# A nanobody against a DUF952 domain-containing protein

The nanobody covers a patch where an aspartate-rich helical stretch meets loops bearing glycines and aromatic residues. This surface belongs to the target, a DUF952 domain-containing protein from Alphaproteobacteria.

Target sequence: MMQGPVIHKILPQDVHDQMSNRGEFVGWRDDLDDGFIHCSTTPQLAGTLAKHFEGFDRLVLLSFDAAILPGVTWETSRNNMQFPHIYGPLDLTKAFSTQLLIRGDDGQFAMPEDLA

Starting nanobody: EVQLVESGGGLVEAGGSLRLSCVASGLTGRRYGMAWFRQVPGQEREFVSHISWSGRYKYYADSVKGRFTISRDNAKNAMYLQMNELKPDDTAVYYCAAVLFLRAPPEVEDIYAFWGQGTQVTVSS

All structures and outcomes here come from computational prediction, and none has been checked by experiment. Numbering runs sequentially along each chain and follows no antibody scheme. Target residues are always marked as such, and all others belong to the binder, whose binding loops are CDR1, CDR2 and CDR3. Each mutant is built on the best design so far and compared with it.

## CDR2 beside target Asp34, CDR3 beside target Tyr87

Problem 1. Ser52 in CDR2 rests against target Asp34, Lys58 has no consistent target partner, and Arg103 in CDR3 grazes target Tyr87 and Gly88. What does S52T/K58T/R103G do?

Solution. The mutant ranks about the same and is not kept. Thr52 still meets target Asp34, while positions 58 and 103 stay peripheral, which suggests that neither positive charge is essential.

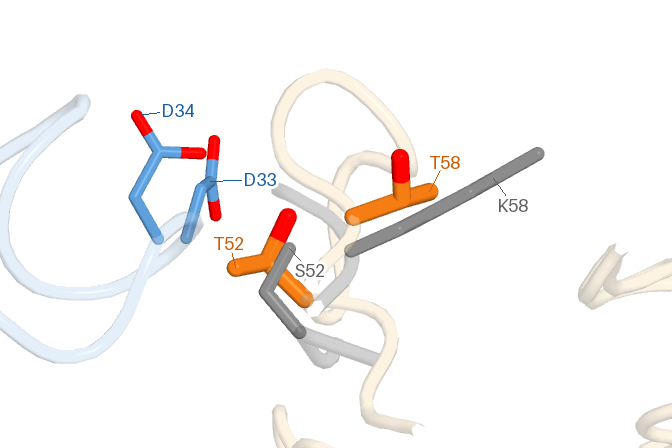
S52T/K58T near target Asp33 and Asp34, with old side chains in gray, new ones in orange and target residues in blue. Dashes in these pictures mark polar contacts in a single prediction; a bond that most other predictions lack is treated as absent in the text.

Problem 2. S52V replaces the small, polar serine against target Asp34 with a branched hydrocarbon. How does it fare?

Solution. It is predicted to boost binding, and Val52 is carried forward. The partner is still target Asp34, so valine probably fills the space more snugly. Even a charged residue offers carbon atoms for a nonpolar neighbor to lean on.

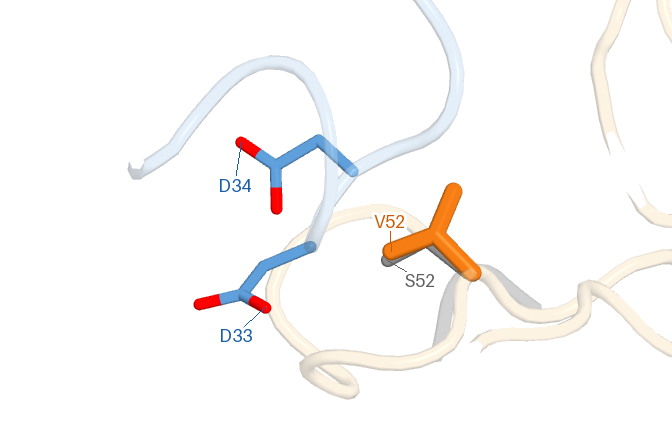
S52V beside target Asp33 and Asp34.

Problem 3. Val52 touches target Asp34, and Arg103 skims target Tyr87 and Gly88. Leu102 in CDR3 lies against target Gly35 and Tyr87, with main-chain hydrogen bonds to target Gly35 and Gly88. What follows from V52T/L102V/R103I?

Solution. The mutant ranks far lower and cannot be placed reliably on the target. Adjacent side chains that branch close to the backbone may distort CDR3, but no single substitution can be blamed.

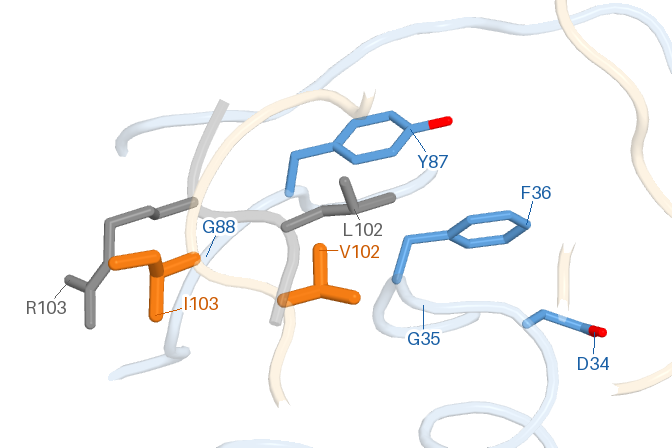
L102V/R103I with target Gly35, Tyr87 and Gly88.

Problem 4. Ala104 in CDR3 only brushes target Tyr87. What is the effect of adding a hydroxyl with A104S?

Solution. The substitution is predicted to be tolerated, with no clear gain, so alanine stays. Ser104 makes the same faint contact, and its hydroxyl apparently finds nothing useful to do.

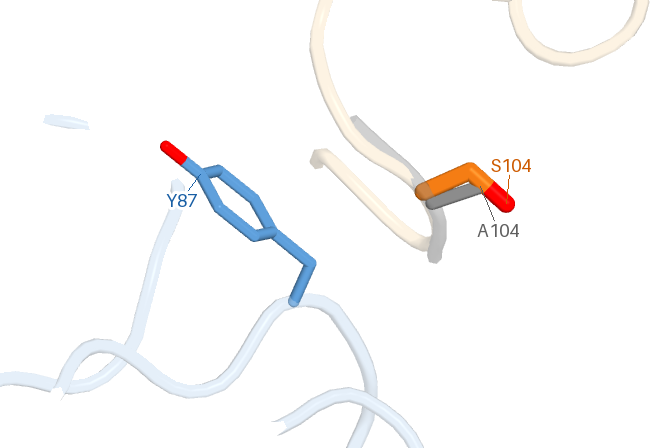
A104S next to target Tyr87.

Problem 5. L102M puts an unbranched, flexible side chain in place of the leucine that touches target Gly35 and Tyr87. How does predicted affinity respond?

Solution. Predicted affinity is much higher, and Met102 joins the best design so far. It touches the same residues and keeps the main-chain hydrogen bond to target Gly88, though not the one to target Gly35. These contacts do not explain the gain; methionine may simply mold better to the surface.

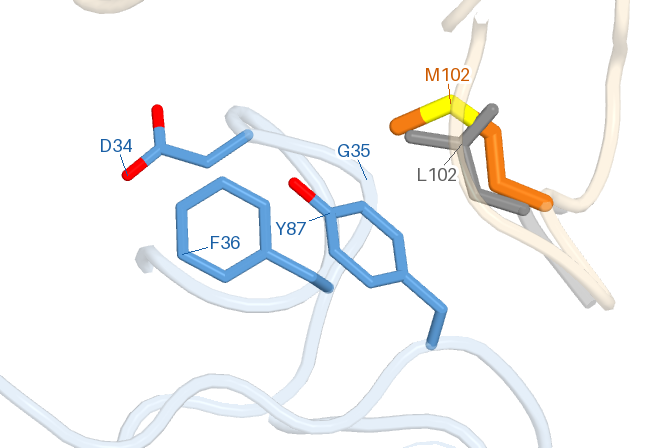
L102M among target Asp34, Gly35, Phe36 and Tyr87.

## Around target Phe36 and its neighboring histidines

Problem 6. Tyr57 in CDR2 nestles among target Asp34, Phe36, His38 and His85 and hydrogen-bonds to target Ser77. What happens with Y57S, which has a hydroxyl on a shorter side chain?

Solution. It is predicted to diminish binding sharply. Ser57 makes no lasting contact with the target, so the reach and broad face of the ring are probably what this site needs.

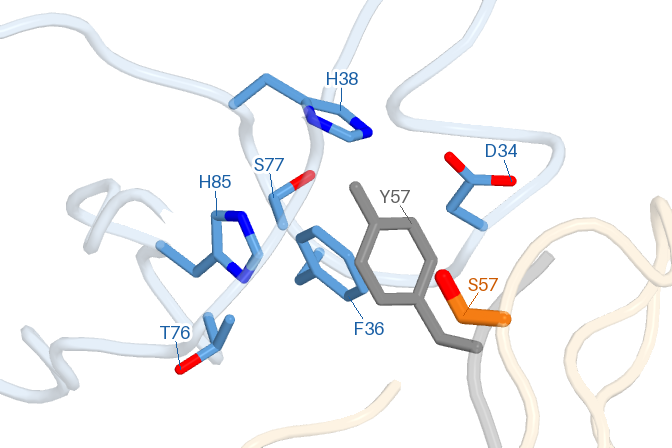
Y57S with target Asp34, Phe36, His38, Ser77 and His85.

Problem 7. Arg56 forms salt bridges with target Asp30 and Asp34, Tyr57 sits against target Phe36 and its neighbors, and Phe101 in CDR3 covers target Val26, Gly88 and Pro89. Where does R56H/Y57V/F101W rank?

Solution. It ranks far lower, and no trustworthy complex emerges. Histidine is shorter than arginine and mostly uncharged, so it likely suits the aspartates less well. Losing the ring at 57 could also suffice, and the effect of Trp101 cannot be separated out.

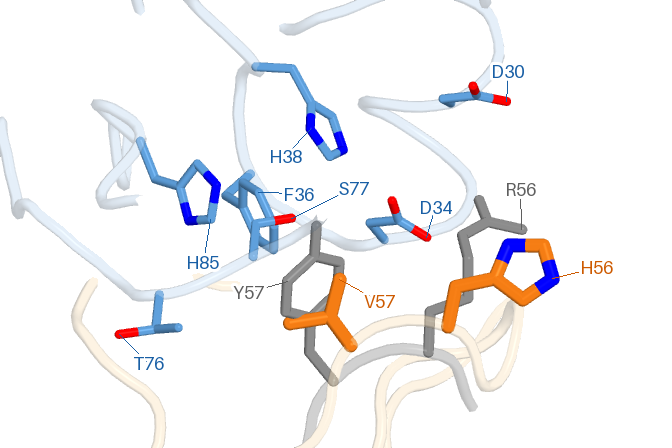
R56H/Y57V with target Asp30, Asp34, Phe36, His38 and His85.

## The CDR3 stretch along target Tyr87

Problem 8. A104G removes the methyl group from a residue in glancing contact with target Tyr87. What is the result?

Solution. Predicted affinity is lower. Gly104 still grazes target Tyr87, but neighboring Pro105 no longer rests on that ring. Since serine is tolerated here, the likely cause is the extra backbone freedom of glycine.

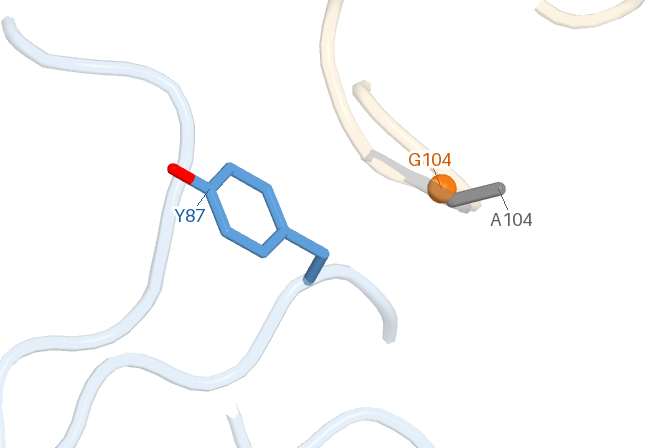
A104G beside target Tyr87.

Problem 9. Pro106 leans on target Tyr87. How does P106S compare with the best design so far?

Solution. It is predicted to be very damaging, and Ser106 has no stable hold on the target. Elsewhere, Trp53 loses a main-chain hydrogen bond to target Asp33, and Phe101 leaves target Val26 and Gly88. New contacts from Tyr59, Met102 and Ala104, to target Glu75, Phe36 and Tyr87 respectively, do not compensate. Proline probably both supplies a contact and sets the shape of the loop.

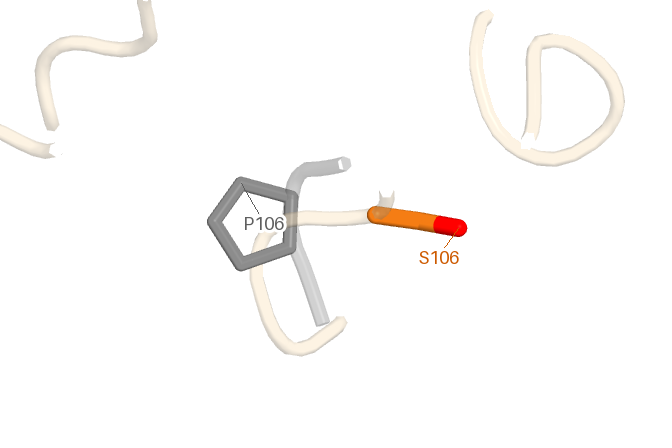
P106S, with the earlier binder superimposed on the mutant's pose.

## The acidic helix and the loops around it

Problem 10. Arg31 in CDR1 lies along target Leu32 and Asp33, forming a salt bridge with the latter. Tyr57 occupies the site at target Phe36, and Phe101 meets target Val26, Gly88 and Pro89. What does R31V/Y57N/F101Y do?

Solution. Predicted affinity is far lower, and the binder's position becomes uncertain. Removing the charge at 31 and the ring at 57 are both plausible causes. The mutant says little about Tyr101 itself.

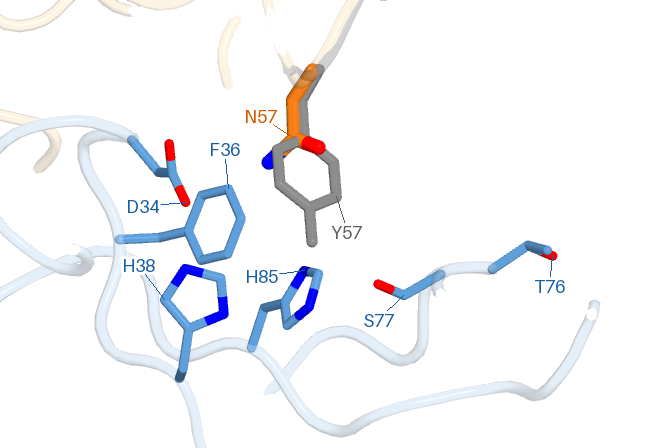
Y57N, overlaid on the earlier design's pose, with target Asp34, Phe36, His38 and His85.

Problem 11. Ser54 touches target Asp33, bonds to its backbone and hydrogen-bonds to target Asp34. Tyr57 and Tyr59 hydrogen-bond to target Ser77 and Tyr87, respectively. What comes of S54V/Y57F/Y59D?

Solution. The combination is predicted to diminish binding greatly and yields no dependable bound arrangement. It strips hydroxyls from CDR2 and adds a negative charge near an acidic surface, either of which might be responsible. Whether Phe57 alone would serve remains open.

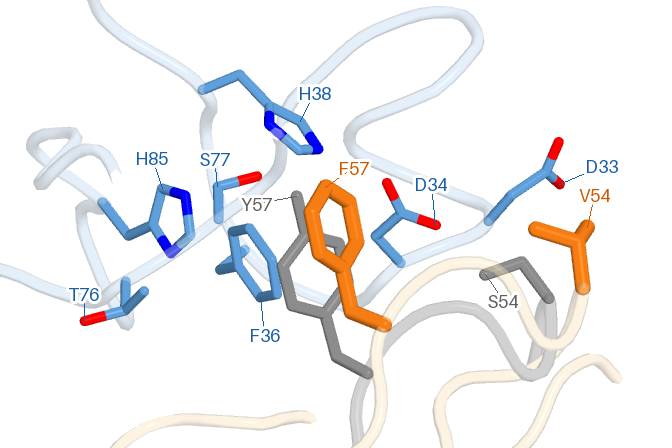
S54V/Y57F with target Asp33, Asp34, Phe36 and Ser77.

Problem 12. Pro105 in CDR3 sits against target Tyr87. How does P105I fare?

Solution. The ranking is essentially unchanged, and proline stays. Ile105 makes the same contact, suggesting that nonpolar bulk can do the job here without the proline ring.

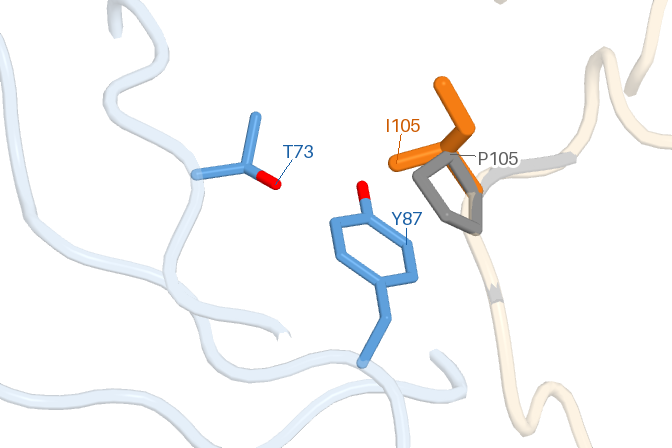
P105I near target Thr73 and Tyr87.

Problem 13. S54M puts a longer, nonpolar side chain where serine hydrogen-bonds to target Asp34 and the backbone of target Asp33. What is the effect?

Solution. The mutant ranks lower. Met54 still touches target Asp33, but the hydrogen bonds are gone. A small polar residue probably lets CDR2 approach the helix closely enough to form them.

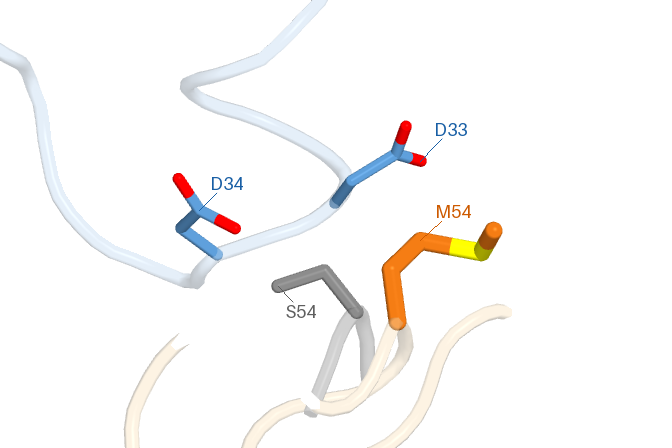
S54M beside target Asp33 and Asp34.

Problem 14. Val52 abuts target Asp34. What happens when V52I lengthens it by one carbon?

Solution. The substitution is predicted to be severely damaging, leaving no reliable placement for the binder. Given that valine outranks serine, the likely explanation is a tight space that valine fills and isoleucine overfills.

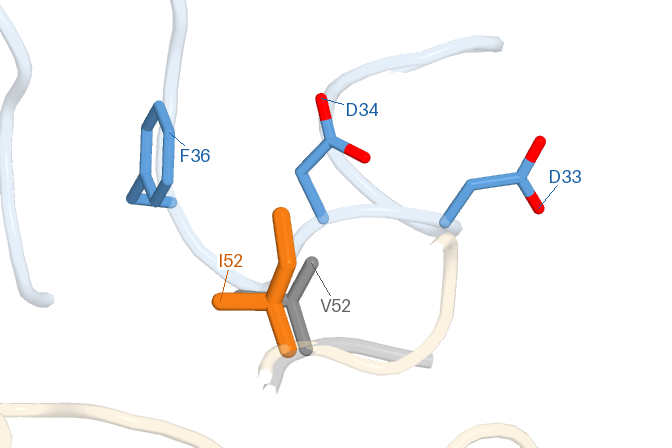
V52I with target Asp33, Asp34 and Phe36.

Problem 15. Arg31 pairs with target Asp33, Ser54 bonds to target Asp33 and Asp34, and Phe101 lies over target Val26, Gly88 and Pro89. Where does R31G/S54Y/F101V rank?

Solution. It ranks much lower, with no convincing model of the complex. Bulk at 54 may interfere, as methionine seems to, but the loss of the arginine or the phenyl ring could matter too.

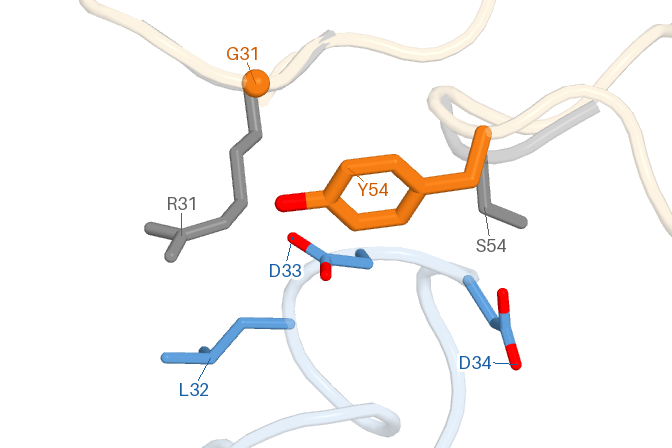
R31G/S54Y, overlaid on the earlier design's pose, with target Leu32, Asp33 and Asp34.

## CDR3 over target Tyr87, Gly88 and Pro89

Problem 16. Phe101 contacts target Val26, Gly88 and Pro89, while Pro105 and Pro106 both rest on target Tyr87. What does F101L/P105Y/P106L do?

Solution. Predicted affinity is much lower, and the binding geometry is unresolved. Replacing both prolines may loosen CDR3, in line with P106S, although the individual effects are unknown.

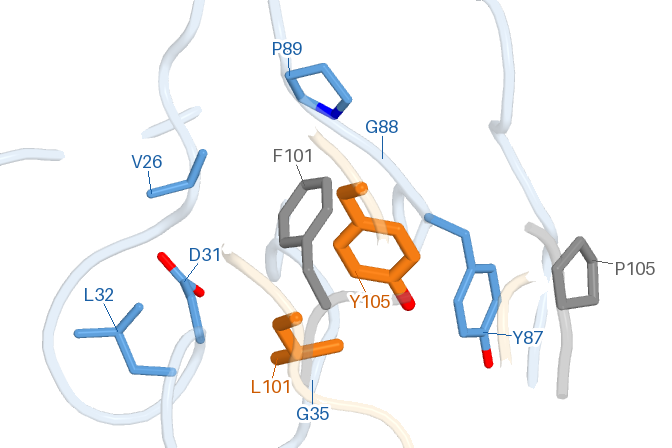
F101L/P105Y, superimposed on the earlier design's pose, with target Val26, Tyr87, Gly88 and Pro89.

Problem 17. Phe101 covers target Val26, Gly88 and Pro89, Ala104 skims target Tyr87, and Glu107 has no regular target partner. What follows from F101Y/A104S/E107Y?

Solution. The combination is predicted to be advantageous and is carried forward. Tyr101 touches target Gly88 and Pro89 but no longer target Val26. Ser104 remains marginal, Tyr107 finds no steady partner, and Trp53 loses its main-chain bond to target Asp33. The contacts do not account for the gain. Removing a negative charge might suit this acidic site, but no substitution can be credited alone.

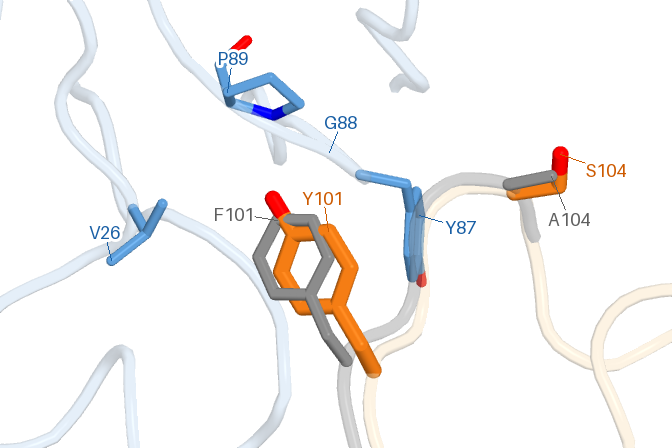
F101Y/A104S with target Val26, Tyr87, Gly88 and Pro89.

## The whole interface

The best design overall carries S52V/F101Y/L102M/A104S/E107Y. It ranks far higher than the starting nanobody, and its interface is predicted with confidence.

Final sequence: EVQLVESGGGLVEAGGSLRLSCVASGLTGRRYGMAWFRQVPGQEREFVSHIVWSGRYKYYADSVKGRFTISRDNAKNAMYLQMNELKPDDTAVYYCAAVLYMRSPPYVEDIYAFWGQGTQVTVSS

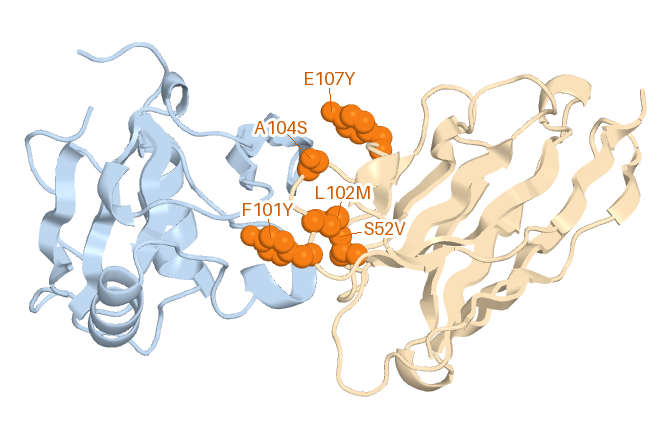
The final complex, with the target in pale blue, the binder in pale orange and side chains that differ from the start as orange spheres.

## What this target wants from a binder

At the acidic helix, the predictions favor complementary charge and a close fit. Arg31 pairs with target Asp33, and Arg56 with target Asp30 and Asp34, although neither arginine is tested alone. Position 54 does best with a small hydrogen-bonding serine, and position 52 with a nonpolar side chain the size of valine. Tyr57 supplies an aromatic ring against target Phe36, His38 and His85.

Around target Tyr87, the predictions favor a flexible methionine at 102 and a rigid proline at 106. The best design also keeps a hydrogen bond from Tyr59 to that target tyrosine, and an aromatic ring at 101 over target Gly88 and Pro89. There is some latitude at 104, which accepts alanine or serine, and at 105, which accepts proline or isoleucine.

The predictions argue against going larger than valine at 52, adding bulk at 54, removing the ring at 57, and loosening CDR3 with glycine at 104 or serine at 106.